Mutating a minibinder against the transporter PnuC

The target was the nicotinamide riboside transporter PnuC, from Flavobacteriia.

Target sequence: MRWVELFSALFNLAYVLGIIRLKRWAWFAGGIGCLLAVWLFWDQGLYLEALLNVAYTAMAGYGWMHWGQPRAQRPLFSLDVWAKFGWVAGGCLVAWPLGWLFHAYTPNPNPFLDAGIFTFSLVATYGQAQRCMDNWWAWMAINTAMVALCLLRDMPIYAVYSALMAGLSWKGWMNWKNEDLAQADT

Starting minibinder: SEELRKEVIDAAIDAIKAIIIDINSDDNEELSDLAFSNLQRLFVLMVKLFKAEKEEEEEEEEHN

In silico complex, binder last:
Amino acid sequence: MRWVELFSALFNLAYVLGIIRLKRWAWFAGGIGCLLAVWLFWDQGLYLEALLNVAYTAMAGYGWMHWGQPRAQRPLFSLDVWAKFGWVAGGCLVAWPLGWLFHAYTPNPNPFLDAGIFTFSLVATYGQAQRCMDNWWAWMAINTAMVALCLLRDMPIYAVYSALMAGLSWKGWMNWKNEDLAQADT
Amino acid sequence: SEELRKEVIDAAIDAIKAIIIDINSDDNEELSDLAFSNLQRLFVLMVKLFKAEKEEEEEEEEHN
């Protein structure tokens, strides 16, 4: 289904651009993109991947609802060092058993690396929904890991895309930081 | 159908334009509502296109 792939890419691009600029409609675009991904993976018999995209779709629903609340109830913020450690440790604890599931149920040559990328992508997306500015640093790390993974798999076009996403992650952080400073002056 | 494909392409262009204007402007609810409205319109037309193409494929298979 060439149209499904085209629209998935279009809605995901809209999502990234909208999130950088703190636009609520980005969650609608991202949700549609994830719903299309559920359909694509289900059609290909990749049921684990389809189920994971249901989780992303649910996150988009949460992001939409949270970002619709009054501004005072959805401020931009950063985590202190102990909260960051807790999230990283918790993510590793979740990624470990997920790696065994990928090993058991998929022909994945790097199941623990993929589990880590998936787990921390979900954490980073939750951080975006909560308006935590630190989500962008997580995406910079995730996209750097994706560059390495794509080079190991001899997929240079996807490596370039991942490097571009790392650059957009930096722009996201810069824009959210500037917006946070502007709101502090009011 | 080619008419529906043209409508979808036009809707995609309209949505892209509205998004670019909104993200390059200072916070403006009217521009953000316009971007959202264009995304909703694109989604509706996308679903119509998927249904129309599925029906055409089924008719071709039955005819062959």
């Amino acid at each position: 289904m060439r149209w499904v792939e085209l629209f998935s890419a279009l809605f995901n691009l809209a999502y990234v651009l909208g999130i950088i600029r703190l636009k609520r409609w980005a969650w609608f675009a991202g949700g549609i993109g994830c719903l299309l991904a559920v359909w694509l993976f289900w059609d290909q018999g990749l049921y684990l991947e389809a189920l994971l995209n249901v989780a992303y779709t649910a996150m988009a629903g949460y992001g939409w609802m949270h970002w619709g609340q009054p501004r005072a109830q959805r401020p931009l913020f950063s985590l202190d060092v102990w909260a960051k450690f807790g999230w990283v440790a918790g993510g590793c604890l979740v990624a470990w058993p997920l790696g065994w599931l990928f090993h058991a149920y998929t022909p994945n040559p790097n199941p623990f690396l993929d589990a880590g990328i998936f787990t921390f992508s979900l954490v980073a997306t939750y951080g975006q929904a909560q308006r935590c500015m630190d989500n962008w640093w997580a995406w910079m790390a995730i996209n750097t890991a994706m560059v390495a993974l794509c080079l190991l798999r001899d997929m240079p076009i996807y490596a370039v895309y991942s490097a571009l996403m790392a650059g957009l992650s930096w722009k996201g952080w810069m824009n959210w930081k500037n917006e946070d400073l502007a709101q502090a002056d009011t | 159908s080619e008419e529906l494909r043209k409508e979808v392409i036009d809707a995609a262009i309209d949505a892209i334009k509205a998004i670019i204007i909104d993200i390059n402007s200072d916070d403006n609810e009217e521009l953000s509502d316009l971007a959202f409205s264009n995304l909703q319109r694109l989604f509706v037309l996308m679903v119509k296109l998927f249904k129309a193409e599925k029906e055409e494929e089924e008719e071709e298979e039955e005819h062959n």

Every structure and every change in binding described here was computed, and none was measured.

The first variant, Ile19Asn/Asp22Ala, was predicted to bind far worse than the starting design. In the binder's first helix, Ile19 had rested against the target's Trp25, while Asp22 had hydrogen-bonded to that tryptophan and formed a salt bridge with the target's Lys23. Asparagine offers a ring less nonpolar surface, and alanine's side chain can make neither polar interaction. The variant could not be placed reliably on the target, and either mutation might have been responsible. The starting sequence remained the working design.

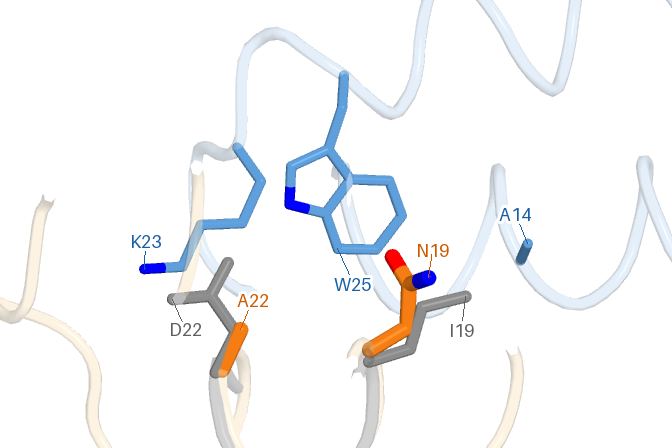
Ile19Asn/Asp22Ala laid onto the earlier pose near Ala14, Lys23 and Trp25, with old side chains in gray, new ones in orange and target residues in blue. The close-ups each come from a single predicted structure, whose polar contacts are dashed; the discussion ignores those that don't recur across predictions.

With Ser32Ala/Met46Pro, in the second helix, the modelled interaction got much weaker, and the pair was dropped. Ser32 had only grazed the target's Lys23 and Trp25, whereas Met46 had lain against its Phe7 and Leu36. No dependable pose emerged. Proline lacks the backbone hydrogen needed in mid-helix, which makes it the likelier culprit, although the mutations were not separated.

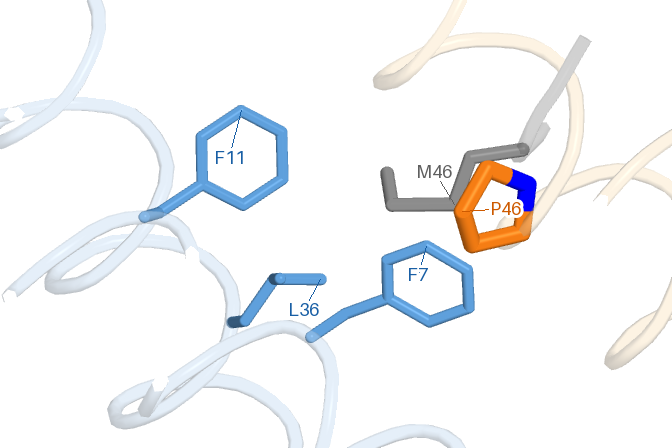
Met46Pro, with the target's Phe7, Phe11 and Leu36.

Leu39Lys was predicted to destabilize the complex severely and was discarded too. From the second helix, Leu39 had nestled among the target's Phe11, Trp25 and Phe28. The lysine variant had no convincing pose, probably because a charge is costly to bury among aromatic rings with no acidic partner.

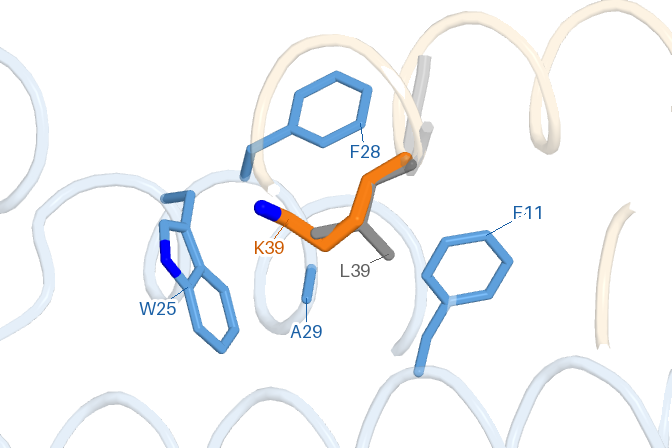
Leu39Lys laid onto the earlier pose, with the target's Phe11, Trp25, Phe28 and Ala29.

Next came Leu49Phe, which ranked higher and became the working design. Both the old and new side chains, farther along the second helix, touched the target's Trp3. Since the partner was unchanged, the gain may have come from a better fit, with phenylalanine presenting a broader, flatter surface to the tryptophan.

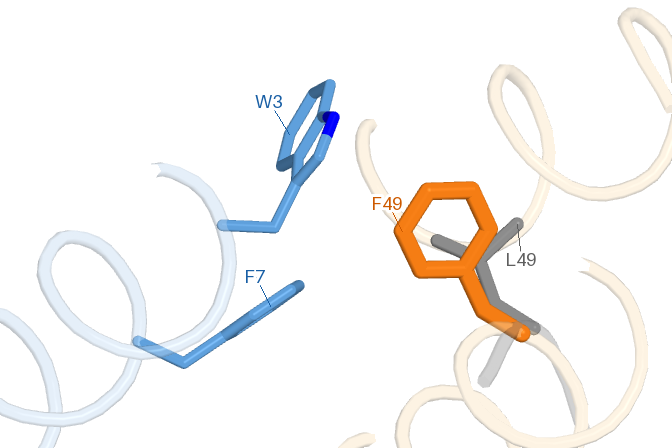
Leu49Phe, with the target's Trp3 and Phe7.

Val8Ala/Phe43Ser strengthened the modelled interaction further, and both mutations were carried forward. In the first helix, Ala8 kept valine's contact with the target's Phe7. In the second, Phe43 had met the target's Ile32, and Ser43 met both Ile32 and Phe28. Elsewhere, the binder's Ile9 gained a contact with the target's Trp3, and the binder's Leu42 with Phe7. Smaller side chains may have let the helices settle closer to the target, but neither mutation can be credited alone.

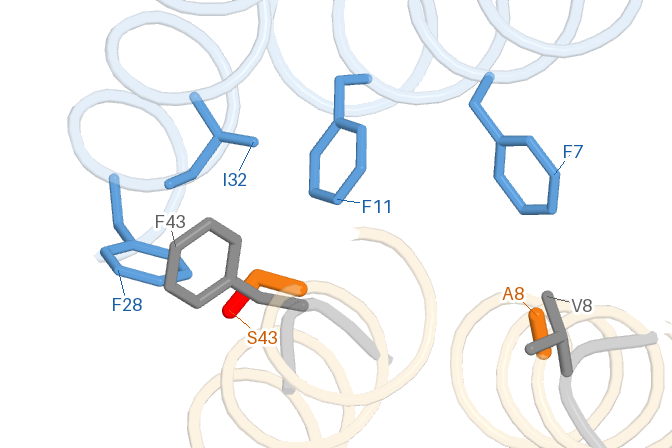
Val8Ala/Phe43Ser, with the target's Phe7, Phe11, Phe28 and Ile32.

Ile23Val/Asp26Pro ranked about level with the working design and was not kept. At the end of the first helix, Ile23 had touched the target's Leu17, Arg21 and Trp25, and its backbone had hydrogen-bonded to Arg21. The shorter valine retained everything except Leu17. Binder position 26, in the loop between the helices, made no lasting contact as aspartate or proline. The binder's Ala8 also lost touch with the target's Phe7.

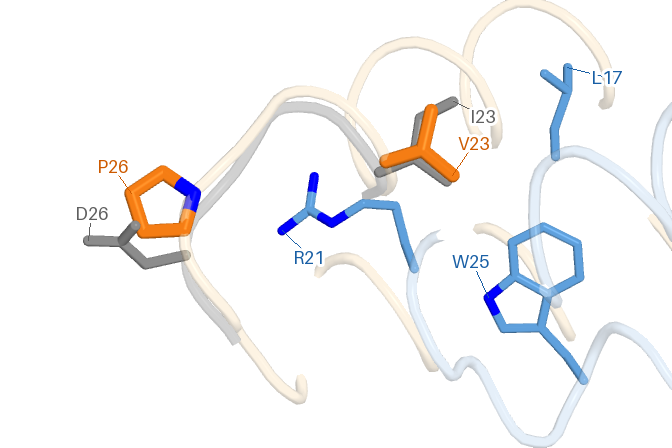
Ile23Val/Asp26Pro, with the target's Leu17, Arg21 and Trp25.

On its own, Ile23Val was predicted to bind about as well as the working design, which stayed in place. Valine again gave up the target's Leu17 while holding on to Arg21 and Trp25. This suggested that the reach of isoleucine's extra carbon added little.

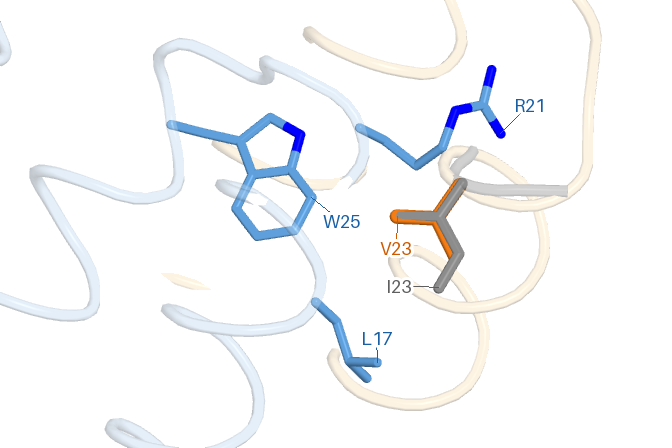
Ile23Val, with the target's Leu17, Arg21 and Trp25.

Ser25Gly left the modelled interaction essentially unchanged and was set aside. This binder loop residue had hydrogen-bonded to the target's Arg21 through its backbone. Glycine made the same bond, which would explain why the serine side chain was dispensable.

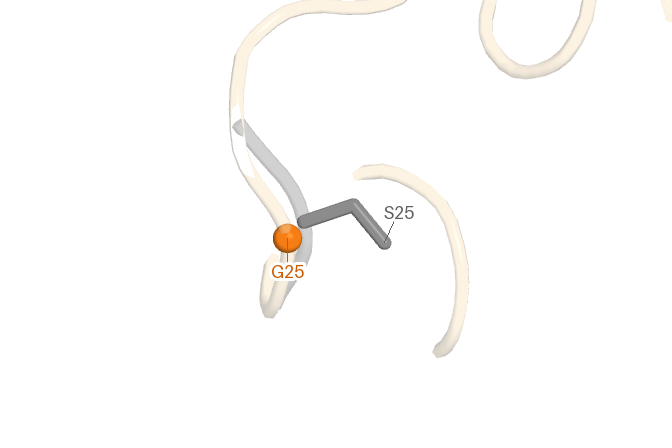
Ser25Gly, with no target residue close enough to be drawn.

Ile16Val was expected to be neither a stronger nor a weaker binder, so it was not adopted. Ile16, in the first helix, had leaned on the target's Leu10, which valine only brushed. The contact between the binder's Ala8 and the target's Phe7 disappeared as well. Neither contact seemed to carry much weight.

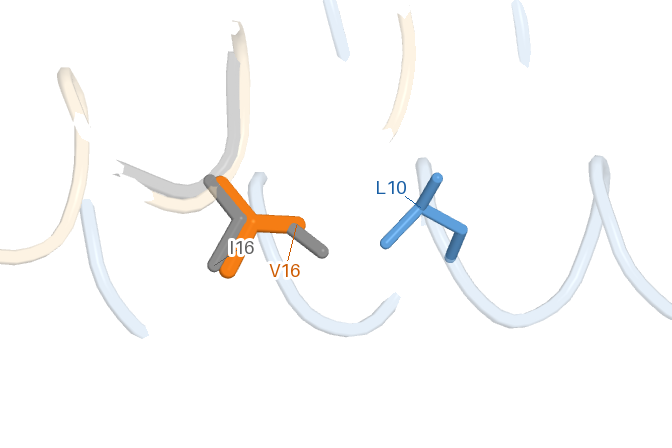
Ile16Val, with the target's Leu10.

Combining two earlier mutations as Ile23Val/Ser25Gly made no real difference to the ranking, and the working design stood. Both binder positions kept their backbone hydrogen bonds to the target's Arg21. Val23 still lay against Arg21 and Trp25, though not Leu17, just as it had alone.

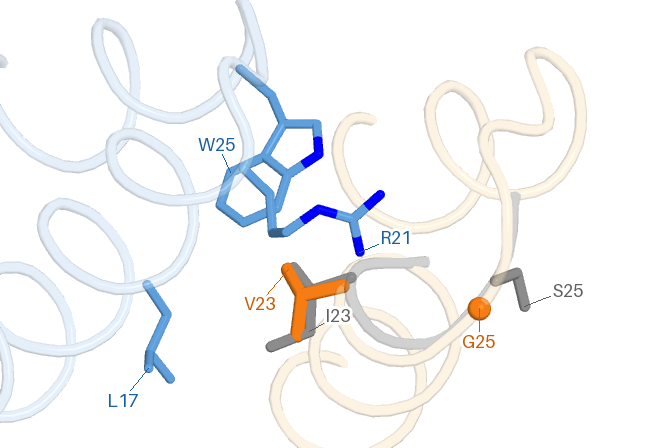
Ile23Val/Ser25Gly, with the target's Leu17, Arg21 and Trp25.

Ile23Val/Asn38Lys also ranked about the same and was passed over. Valine behaved as before, and the binder's Ala8 slipped away from the target's Phe7. Position 38, in the second helix, had no persistent target contact as asparagine or lysine. That probably explains why a charge was tolerated here, right beside the binder's Leu39, where lysine had fared so poorly.

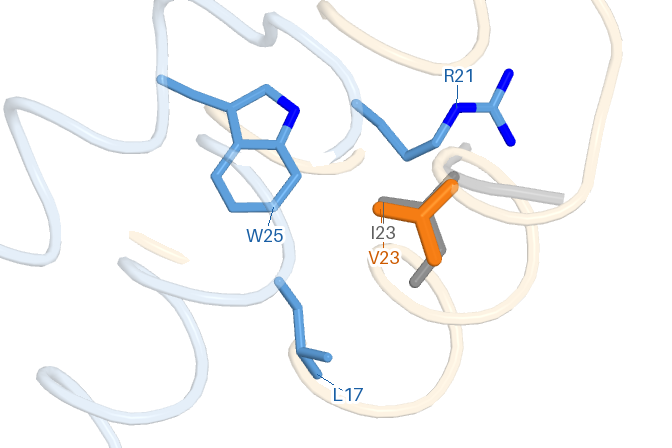
Ile23Val from the Ile23Val/Asn38Lys variant, with the target's Leu17, Arg21 and Trp25.

For Ile16Val/Ile23Val, predicted binding held steady, and the working design was retained. The two shortened side chains loosened the first helix's hold on the target's Leu10 and released Leu17, while the binder's Ala8 again left the target's Phe7. Even together, these losses appeared to be peripheral.

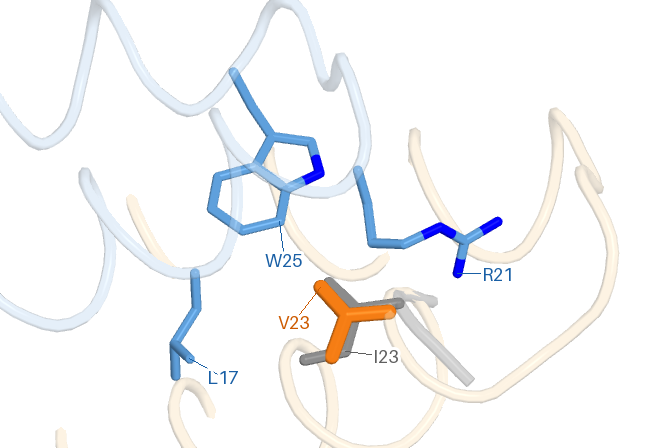
Ile23Val from the Ile16Val/Ile23Val variant, with the target's Leu17, Arg21 and Trp25.

Ile19Glu/Phe50Thr was expected to be a far weaker binder and was rejected. Ile19 had lain against the target's Trp25, and Phe50, in the second helix, had spanned its Trp3, Val4, Phe7 and Leu36. The variant found no trustworthy pose. A charge beside the tryptophan and a small polar residue in place of a large ring could each have been damaging. As with asparagine earlier, the polar residue at position 19 came with another mutation, so its own cost stayed unknown.

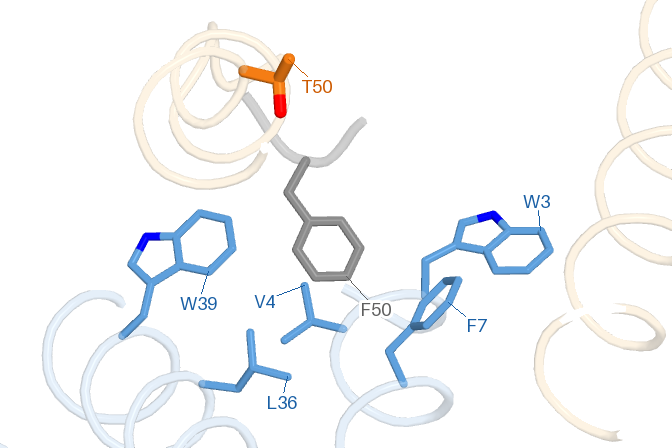
Phe50Thr from the Ile19Glu/Phe50Thr variant, laid onto the earlier pose with the target's Trp3, Val4, Phe7, Leu36 and Trp39.

Leu39Phe/Phe50Ile ranked far lower and was not carried forward. In the working design, Leu39 had touched the target's Phe11, Trp25, Phe28 and Ala29; phenylalanine traded Trp25 for Ala14. Ile50 kept the target's Val4 and Phe7 and reached Trp39, but lost Trp3 and Leu36. The binder's Ala8 and Leu42 parted from Phe7, and its Ile9 from Trp3. A new salt bridge between the binder's Asp27 and the target's Arg71 did not make up the difference. Both replacements were hydrophobic, so shape probably mattered at one or both positions.

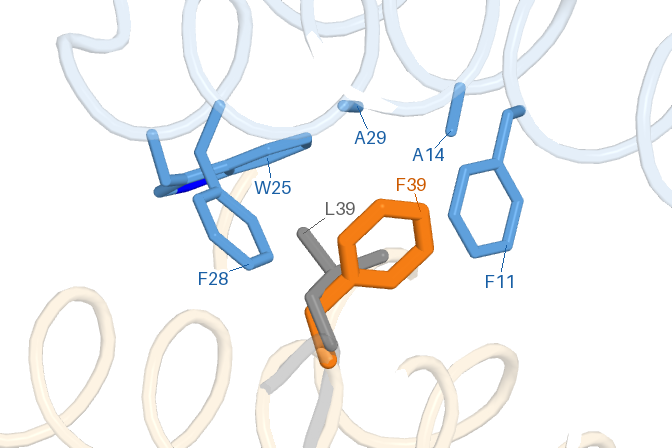
Leu39Phe from the Leu39Phe/Phe50Ile variant, with the target's Phe11, Ala14, Trp25, Phe28 and Ala29.

Asp27Glu/Phe36Ala was predicted to destabilize the complex, leaving the working design as it was. In the binder's loop, Asp27 had formed a salt bridge with the target's Lys23, and the longer glutamate paired with Arg71 instead. Phe36, in the second helix, had sat among the target's Trp25, Phe28 and Trp64, whereas alanine scarcely reached Trp25. The binder's Ala8 also lost the target's Phe7. Emptying that aromatic cluster was the more plausible cause, though the changed salt bridge could have contributed.

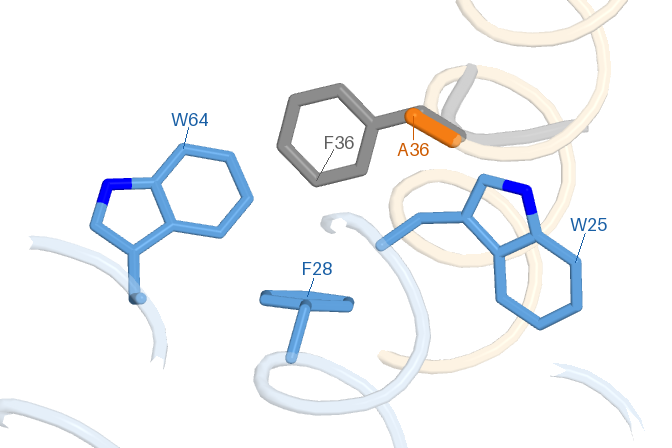
Phe36Ala from the Asp27Glu/Phe36Ala variant, with the target's Trp25, Phe28 and Trp64.

Leu4Pro/Ile23Val was predicted to bind better and became the working design. Val23 once more kept its contacts with the target's Arg21 and Trp25, including the backbone hydrogen bond, and lost Leu17. Binder position 4 had no sustained target contact before or after, so the contacts did not explain the gain. Because Ile23Val alone had been neutral, the result pointed to the proline or to the combination. Proline is generally easier to accommodate at the start of a helix, as here, than in the middle.

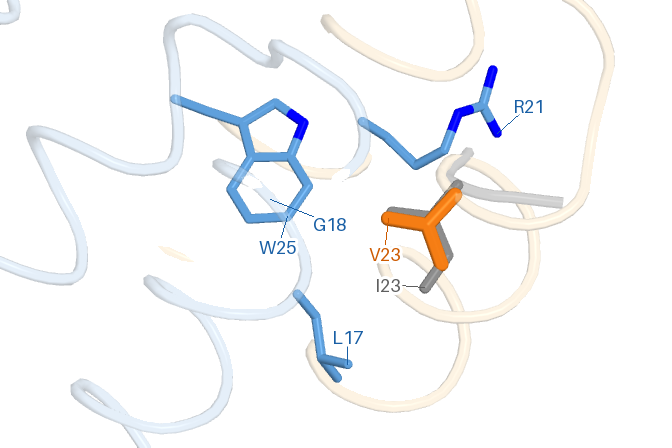
Ile23Val from the Leu4Pro/Ile23Val variant, with the target's Leu17, Gly18, Arg21 and Trp25.

That variant was the best overall. It carried Leu4Pro/Val8Ala/Ile23Val/Phe43Ser/Leu49Phe and ranked far higher than the starting design, with a confidently predicted interface.

Final minibinder: SEEPRKEAIDAAIDAIKAIIIDVNSDDNEELSDLAFSNLQRLSVLMVKFFKAEKEEEEEEEEHN

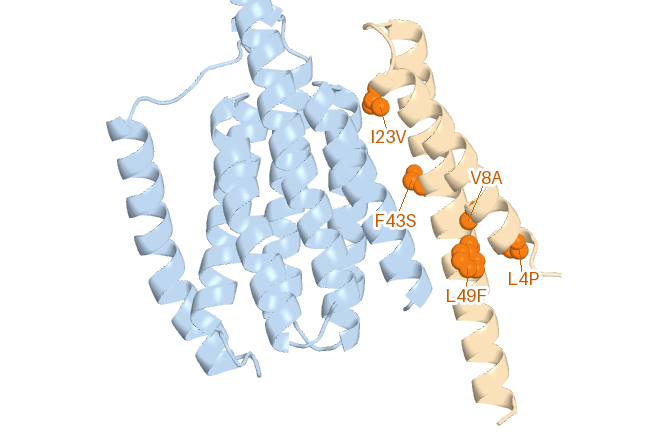
The whole final complex, with the target in pale blue, the binder in pale orange and the side chains that differ from the start as orange spheres.

The predictions favored a binder that covered PnuC's aromatic residues with well-fitted nonpolar side chains. Around the target's Phe11, Trp25 and Phe28, that meant leucine at binder position 39, flanked by Ile19 and Phe36. Around the target's Trp3 and Phe7, it meant phenylalanines at binder positions 49 and 50, supported by Met46. Only positions 39 and 49 among these were tested singly. Larger was not always better, since the small Ala8 and Ser43 were favored as a pair.

At the polar edge, the best model paired the binder's Asp22 with the target's Lys23 and Trp25, and the binder's Asp27 with the target's Arg21 and Lys23. Binder positions 23 and 25 bonded to Arg21 through their backbones and tolerated smaller side chains, as did position 16. The predictions argued most directly against a buried charge at binder position 39. From paired mutations, they also cautioned against proline in the middle of the second helix, polar residues at 19, removing the acid at 22, and giving up the rings at 36 and 50.